Engineer: The target is a Ppx/GppA phosphatase domain-containing protein from Burkholderiales, possibly just one domain of it: MSGERVFLRLGATATWLERDGDEDQGRSLALDVGSASTAQRFFRGDLPTPLELERAIDHVEDELMRAVAWTAGRSTLVADHPLVRALAQAEGPAGAVLTREVVEGLFQRLASGALGDPSALRGLPAGKEAAATLLILRELMHHLGFSQVVVAPPSPGAALP

The starting nanobody, numbered sequentially along its chain, is: QVQLVESGGGLVQAGGSLTLSCVASGRGASKFALGWFRQAPGKEREFVAAISGKGGETNYADSVKGRFTISRDDAKNTVYLQMNSLKPEETAVYYCAASLTGRRYTAEHRYLYWGQGTQVTVSS

Backbone model:
């Protein structure tokens, strides 16, 4: 039952994946995609256009291919990230898990906002870095085979503005 | 809000024909590339056909070329899939899907909006 988990650190310029276990030299993998760097590269304003979203998907996809073998056989992503926590809490009383289906639905709402439907964005975190974070999470789950993201409990010593 | 609604599924004998329809609604629907995917029991969802948002360019899975035709009526925001010479292995739920930029894709994750599907059953 205890599936091997992958721990996710979504940073401004890079994403780190960590796996538990006793593997020398293979516990961590860094990917050259981050929330701020992806937003800065692809999104001109706080709300990306559909073309900007697709260009960002192409880029993130290319970077993630390096991690496919490293994550093989693992289906649960664990994240300690304020945006991921906020999204999970907004989805209801469970508040601690985002399924791939829920993340896909959240990304669809972002896309609807990008088409000019502001009501779809109600309750979503605002800004181009939030959009990039959601995009990266969606691509991670799709390409690396994660069915859910479990929200890690807040760390008392980690203050992340 | 973007919605895709399929219709036209049903029971048909092998060798027969069937036309599926999908009506797209919502902001930007006239610009979508629209595609059809299908999922047979116990199998992964697979690409069938797609048509671009502008120019009407089409793309087909090899297994259906020459038998299936995708077309669109831009005035109604409707895509059609004419399926001829149907085979029992084409029994599946058929899904309509939309890509936002008018580009066709064979990869399902590039399609962001999906209908609920329509059942096609081909009896021998």
């Amino acid at each position: 039952m205890s599936g091997e988990r992958v721990f996710l650190r979504l940073g401004a310029t890079a994403t780190w994946l960590e796996r538990d276990g006793d593997e020398d030299q293979g516990r961590s993998l860094a990917l050259d995609v981050g929330s701020a760097s992806t937003a800065q590269r692809f999104f001109r304003g706080d709300l990306p256009t559909p073309l900007e979203l697709e260009r960002a998907i192409d880029h993130v996809e290319d970077e993630l291919m390096r991690a496919v073998a490293w994550t093989a056989g693992r289906s649960t992503l664990v994240a300690d990230h304020p945006l991921v926590r906020a999204l999970a809490q907004a989805e209801g009383p469970a508040g601690a898990v985002l399924t791939r289906e829920v993340v896909e639905g959240l990304f669809q709402r972002l896309a609807s906002g990008a088409l000019g439907d502001p009501s779809a964005l109600r309750g979503l975190p605002a800004g181009k870095e939030a959009a990039a974070t959601l995009l990266i999470l969606r691509e991670l789950m799709h390409h690396l085979g994660f069915s859910q993201v479990v929200v890690a409990p807040p760390s008392p010593g980690a203050a992340l503005p | 809000q973007v919605q895709l609604v399929e219709s036209g599924g049903g029971l048909v004998q092998a060798g027969g024909s069937l036309t599926l329809s999908c009506v797209a609604s919502g902001r930007g629907a006239s610009k979508f590339a629209l595609g059809w995917f299908r999922q047979a029991p116990g199998k992964e969802r697979e690409f069938v056909a797609a048509i671009s948002g502008k120019g009407g360019e089409t793309n087909y899975a090899d297994s259906v070329k020459g038998r299936f035709t995708i077309s669109r009526d831009d005035a109604k925001n409707t895509v059609y899939l004419q399926m001829n010479s149907l085979k029992p292995e084409e029994t599946a739920v058929y899904y309509c899907a939309a890509s936002l930029t008018g580009r066709r894709y064979t990869a399902e994750h590039r399609y962001l909006y999906w209908g609920q599907g329509t059942q096609v059953t081909v009896s021998s």

Analyst: All structures and binding outcomes here come from computation, not measurement.

Engineer: The first step is R27L in the binder's CDR1, where arginine lies against the target's G116 and hydrogen-bonds to its backbone. Is that positive, negative or null for affinity?

Analyst: Strongly positive, as predicted, so it becomes the current lead. L27 rests on the target's D117. Binder Q1, K31 and R104 pick up the target's D117, L115 and D58 respectively, while binder Y105 leaves the target's E54. The gain may reflect this wider resettling more than leucine itself.

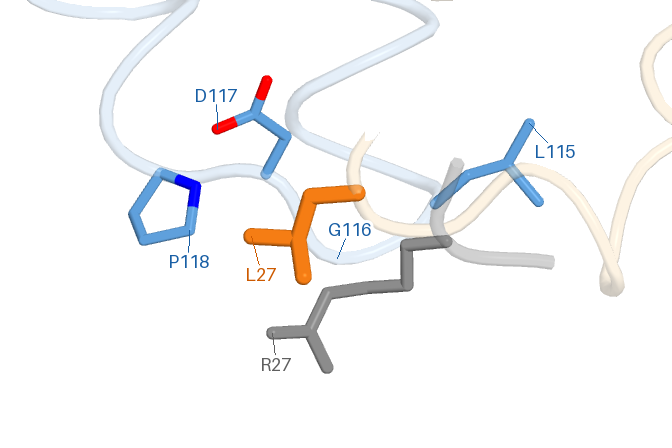
R27L beside the target's L115, G116, D117 and P118, with the old side chain gray, the new one orange and target residues blue. Each close-up shows one of several predicted models, with close polar atoms joined by dashes; the text follows the consensus of the predictions, so the two can differ.

Engineer: Next is K31L/R110G. K31 touches the target's L115, while R110, in CDR3, lies on I57 and forms salt bridges with E54, D58 and E61. Does binding go up, down or stay flat?

Analyst: Far down in the prediction, with no reliable pose. Stripping a positive side chain from that acidic helix is a plausible cause, though K31L may contribute.

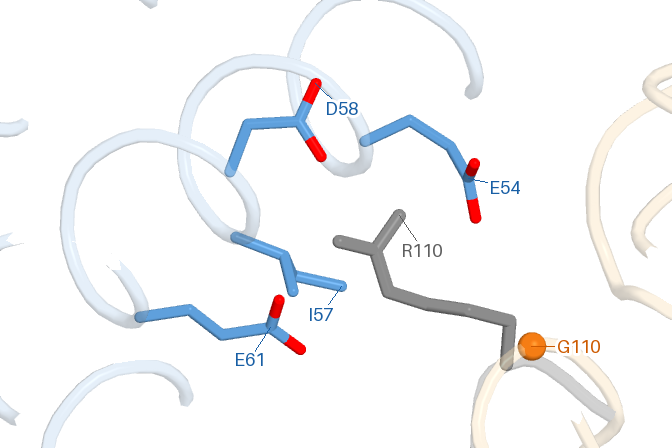
R110G, laid onto the earlier design's pose, with the target's E54, I57, D58 and E61.

Engineer: L100 in CDR3 nestles against the target's P50, L53, E54, A111 and L115. Would L100Y help or hurt?

Analyst: It is predicted to hurt. The pose shifts, Y100 moves to the target's L51 and makes a backbone hydrogen bond with E54, and CDR1 loses contacts with L115 and D117. The ring probably fits poorly in leucine's largely nonpolar niche.

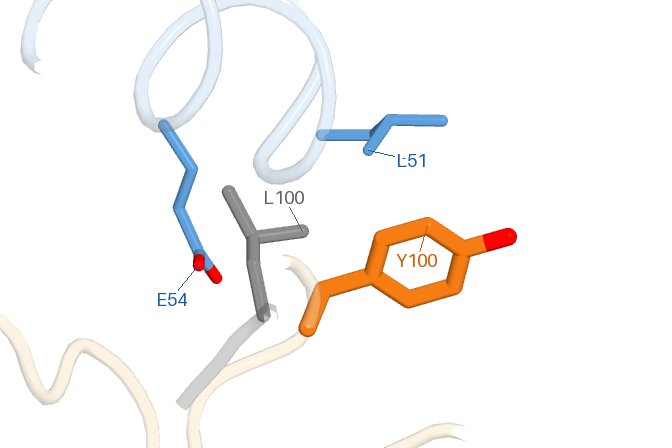
L100Y near the target's L51 and E54, with the old binder laid onto the new pose.

Engineer: How do you rate T101P/R110K? T101 touches the target's P50 and hydrogen-bonds to E54, and R110 bridges E54, D58 and E61.

Analyst: Strongly negative, most likely, as no trustworthy pose emerges. Lysine keeps the charge but lacks arginine's broad hydrogen-bonding head, and proline restricts the backbone. This step cannot separate the two.

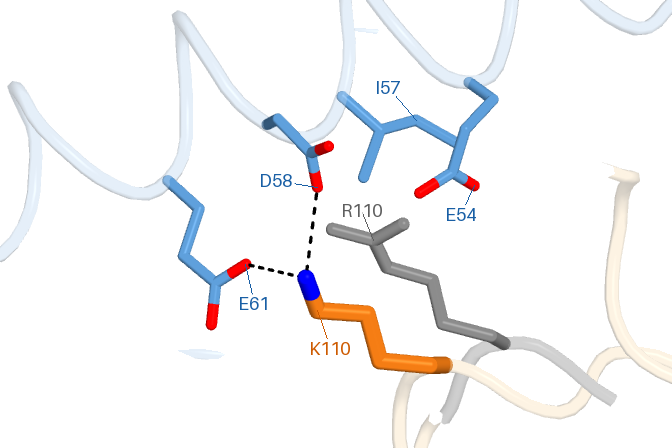
R110K with the target's E54, I57, D58 and E61.

Engineer: G53S/S99G/Y105A alters one CDR2 residue and two in CDR3, none in steady contact with the target. Up, down or flat?

Analyst: Up, by prediction, and all three join the current lead. They still make no steady contact, but binder T101 and R103 gain backbone hydrogen bonds to the target's E54 and D58, while L100 leaves A111 and L115. CDR3 may be settling differently, though no single change can take the credit.

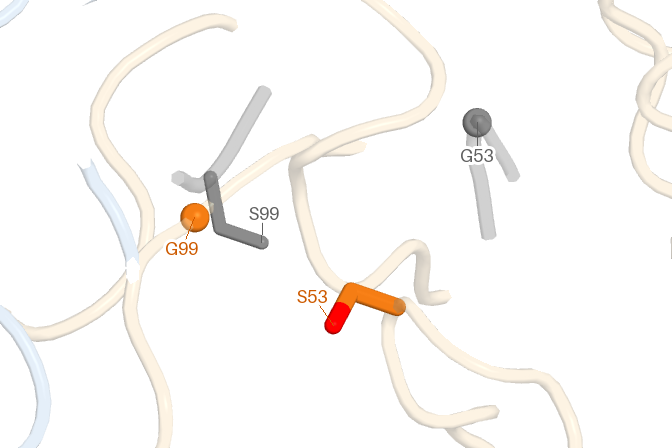
S99G and G53S, with no target residue close enough to be drawn.

Engineer: Would L27S/H109L/Y113S help or hurt? L27 now touches the target's G116. In CDR3, H109 lies against R138 and hydrogen-bonds to E139 and H142, and Y113 hydrogen-bonds to S112.

Analyst: It hurts badly in the model. L109 keeps a backbone bond to the target's R138 and leans on H142, but cannot make histidine's side-chain bonds. S113 loses steady contact, and S27 only grazes its loop. The lost polar bonds may matter, but the blame is unresolved.

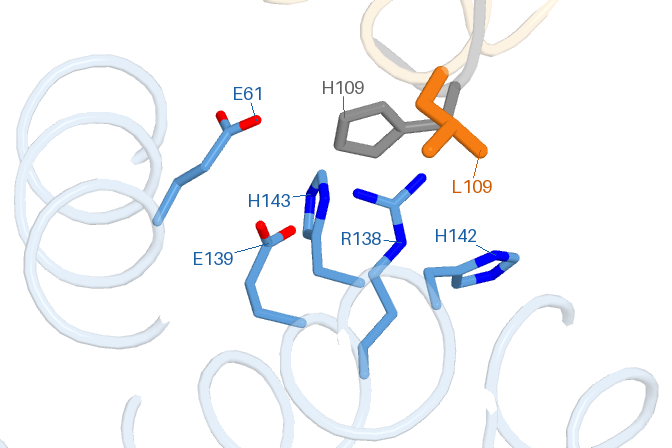
H109L among the target's E61, R138, E139, H142 and H143.

Engineer: Rate R104K/R110Q/Y113L, all in CDR3. R104 pairs with the target's E61 and D62, R110 with D58 and E61, and Y113 bonds to S112.

Analyst: Strongly negative for predicted affinity, and the pose moves. K104 keeps only the target's D62, Q110 just brushes I57 and R138, and L113 has no steady partner. Weaker pairing with the acidic helix is a reasonable explanation, though nothing is isolated.

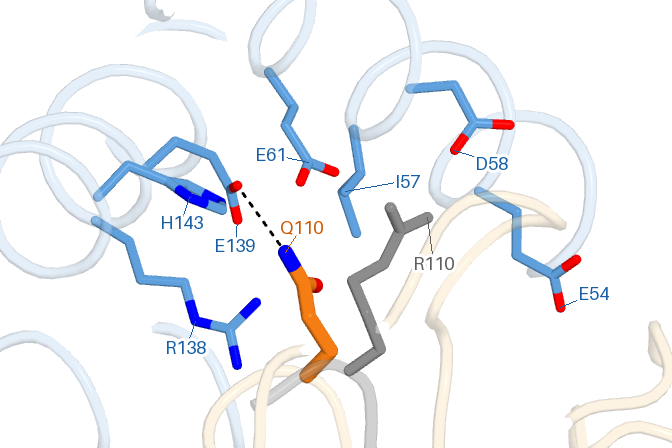
R110Q with the target's E54, I57, D58, E61, R138, E139 and H143.

Engineer: G102 in CDR3 only skims the target's E54 and D58. Which way does G102Q move binding?

Analyst: Down, according to the prediction. Q102 gains packing and a backbone bond with the target's E54, but neighboring binder R103 loses its backbone bond to D58 and its salt bridge to D62. Glycine probably allows a loop shape that positions R103.

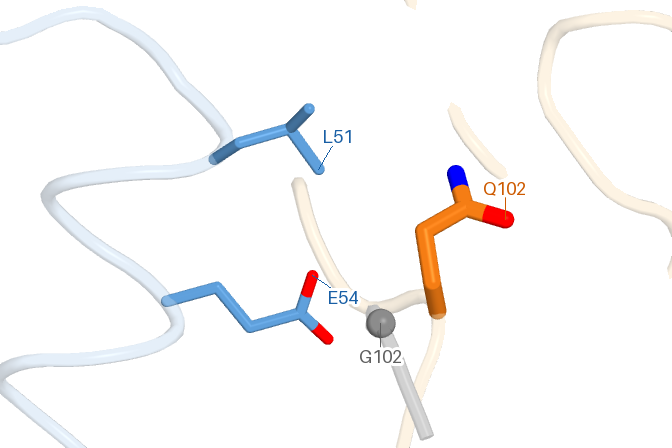
G102Q near the target's L51 and E54, with the old binder laid onto the new pose.

Engineer: Does T101L/H109Y help or hurt? T101 has a backbone bond to the target's E54, and H109 engages R138, E139 and H142.

Analyst: It is expected to hurt a great deal. L101 keeps its backbone bond. Y109 reaches the target's E61 and H143 but drops the hydrogen bonds to E139 and H142, and binder R110 loses its bond to the backbone of E54. The larger ring may disturb this polar site, although T101L could share responsibility.

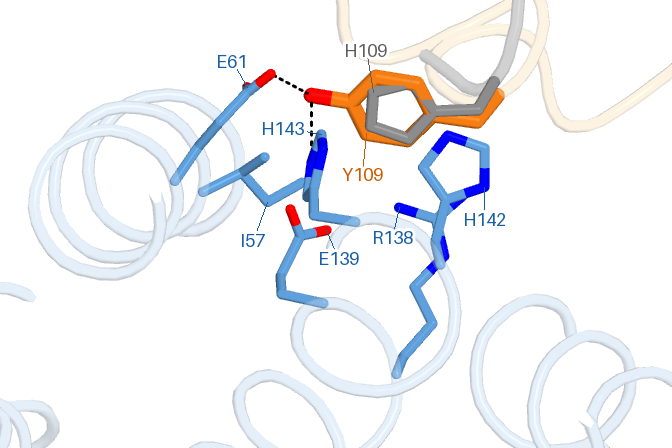
H109Y among the target's I57, E61, R138, E139, H142 and H143.

Engineer: What is your rating for K31S/F32M in CDR1? Both old residues rest on the target's L115, and K31 also touches P50.

Analyst: Positive, most likely, and the pair is carried into the current lead. M32 stays on the target's L115, S31 makes only glancing contact, and binder R104 gains a bond to the backbone of D58. Less bulk here may let CDR3 seat better, but either change could be responsible.

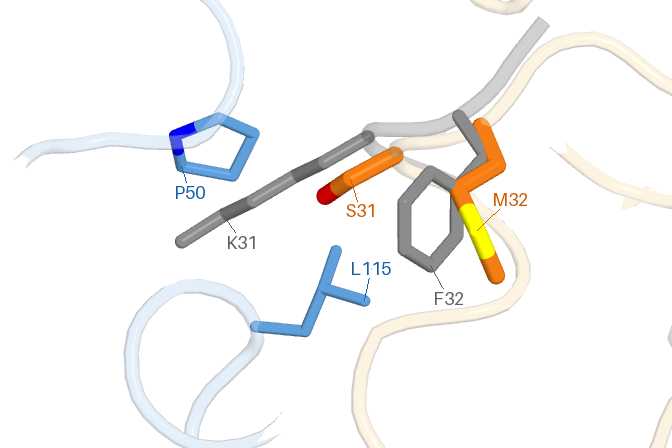
K31S and F32M beside the target's P50 and L115.

Engineer: Now L100P/G102P/R103H. L100 sits on the target's P50, L53 and E54, G102 skims the same helix, and R103 pairs with D58 and D62. Up, down or flat?

Analyst: Sharply down, by prediction, with no dependable pose. Two prolines could distort CDR3, and histidine is shorter than arginine and mostly uncharged, so there are several possible causes.

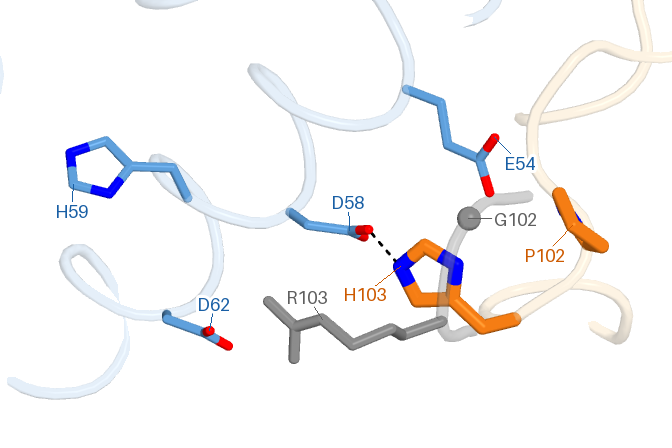
R103H and G102P with the target's E54, D58, H59 and D62.

Engineer: Would L100T alone help or hurt, given leucine's contacts with the target's P50, L53 and E54?

Analyst: It hurts greatly in the prediction. T100 keeps the target's P50 and E54 but misses L53, and binder R104 loses its bond to the backbone of D58. With tyrosine also faring worse, the site seems to suit leucine's size and nonpolar shape.

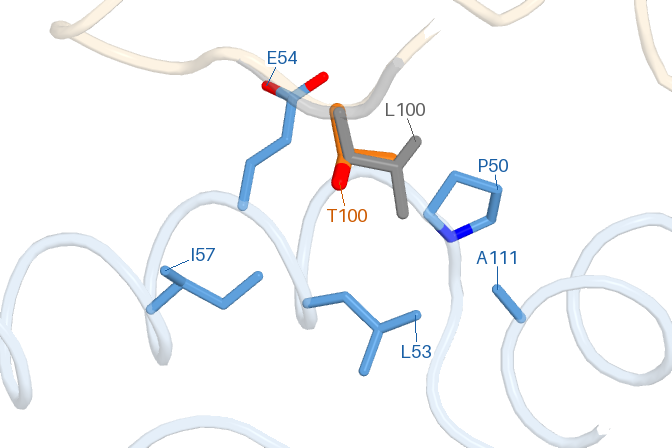
L100T with the target's P50, L53, E54, I57 and A111.

Engineer: Rate L27S by itself. In the current lead, L27 only grazes the target's L115, G116 and D117.

Analyst: Null, most likely, so leucine stays. S27 hydrogen-bonds to the backbone of the target's L115 and G116, perhaps just replacing bonds to water. This suggests that the loss with L27S/H109L/Y113S came from CDR3, though the lead was different then.

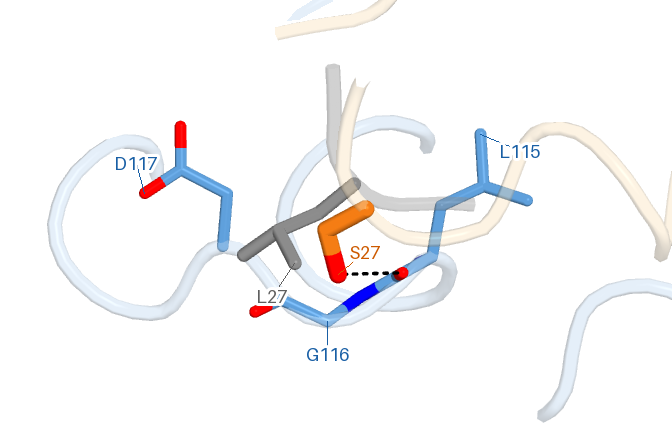
L27S beside the target's L115, G116 and D117.

Engineer: Which direction for S31V/T101P/Y113V? S31 brushes the target's P50 and L115, T101 brushes E54 and D58, and Y113 bonds to S112 and lies on L115.

Analyst: Flat, as modelled, so the current lead stands. V31 packs against the target's P50, P101 remains peripheral, and V113 loses steady contact. Unless the changes offset each other, Y113 is dispensable. Tolerance of proline here also casts suspicion on R110K in the earlier pair.

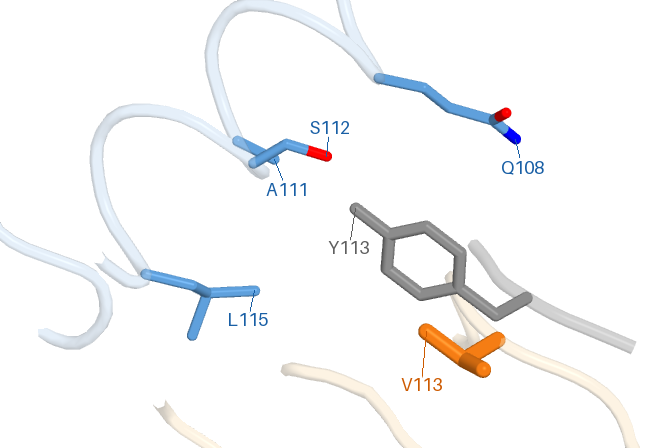
Y113V with the target's Q108, A111, S112 and L115.

Engineer: Would G102R/Y113F help or hurt? G102 lies loosely by the target's E54 and D58, and Y113 contacts S112 and L115.

Analyst: The prediction says it hurts. F113 moves to the target's Q108. R102 engages E54 as glutamine did, and binder R103 again loses its backbone bond to D58. That repetition points toward position 102, although the changes come together.

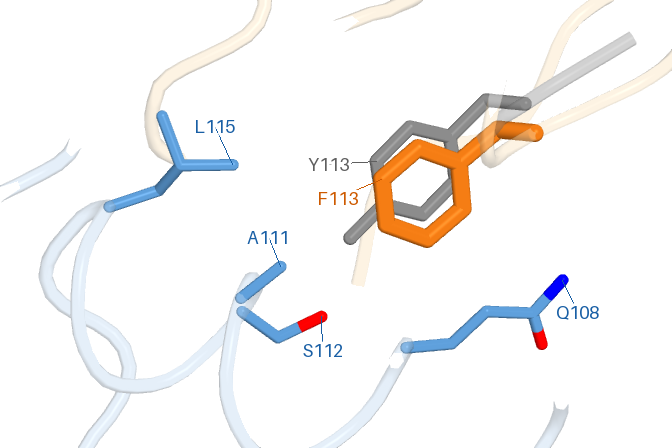
Y113F with the target's Q108, A111, S112 and L115.

Engineer: L27R restores the original residue where leucine skims the target's L115, G116 and D117. Positive, negative or null?

Analyst: Null in the prediction, and leucine remains. R27 recovers its packing and hydrogen bond with the target's G116. The large early benefit of leucine therefore seems to depend on the surrounding sequence, and the contacts do not explain why.

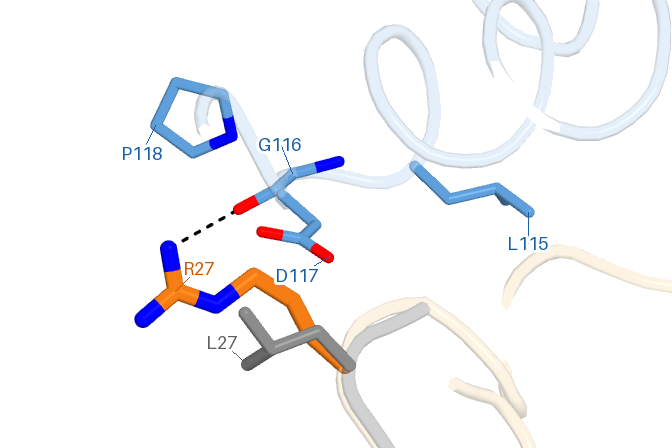
L27R beside the target's L115, G116, D117 and P118.

Engineer: Up, down or flat for S31K/K54S/G102P? S31 grazes the target's P50 and L115, binder K54 in CDR2 has no steady partner, and G102 skims the target's E54 and D58.

Analyst: Far down, in the model. K31 only brushes the target's L115, and neither S54 nor P102 makes steady contact. Binder R103 loses its backbone bond to D58 and its salt bridge to D62, as with G102Q. Proline is my main suspect, though it is not isolated.

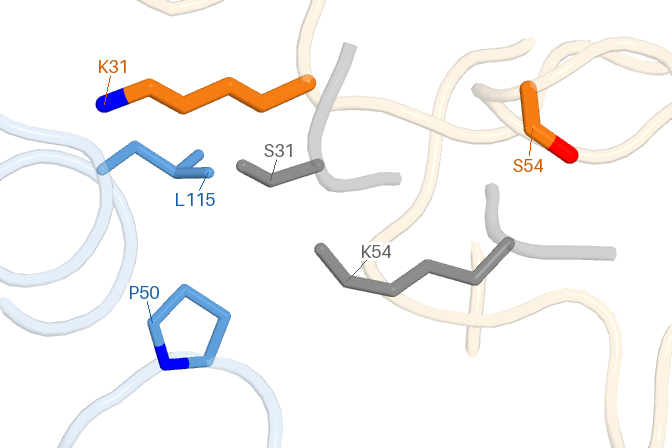
S31K and K54S, with the target's P50 and L115.

Engineer: Which design comes out best overall?

Analyst: The one carrying R27L/K31S/F32M/G53S/S99G/Y105A, which has a confident modelled interface and is predicted to bind far better than the start: QVQLVESGGGLVQAGGSLTLSCVASGLGASSMALGWFRQAPGKEREFVAAISSKGGETNYADSVKGRFTISRDDAKNTVYLQMNSLKPEETAVYYCAAGLTGRRATAEHRYLYWGQGTQVTVSS

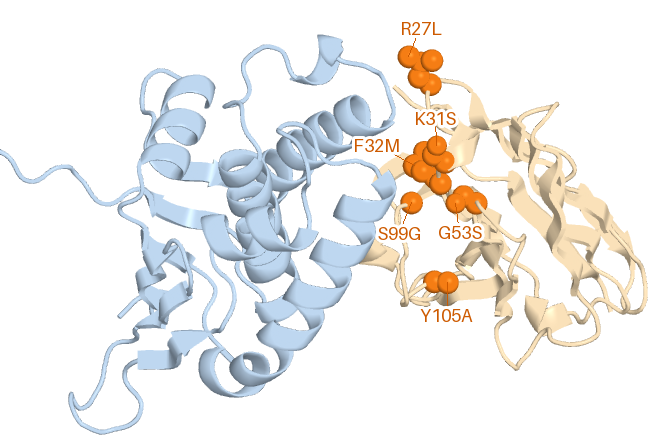
The whole final complex, target pale blue and binder pale orange, with side chains that differ from the start as orange spheres.

Engineer: What does this target want from a binder?

Analyst: The predictions favor a CDR3 with arginines at 103, 104 and 110 facing the target's acidic D58, E61 and D62. They favor leucine at 100 against the target's P50 and L53, glycine at 102, and histidine at 109 bonding with the target's R138, E139 and H142. Evidence for 100 and 102 includes single changes, while that for the arginines and histidine comes from combinations.

Binder L112 on the target's F107 and M32 on L115 add nonpolar contact, though neither is tested alone. Positions 27, 101 and 113 appear more forgiving in the final design, and small residues at 31, 53, 99 and 105 accompany predicted gains. The predictions argue against replacing the CDR3 arginines or H109, putting tyrosine or threonine at 100, and adding a side chain at 102, even when a replacement brings new contacts.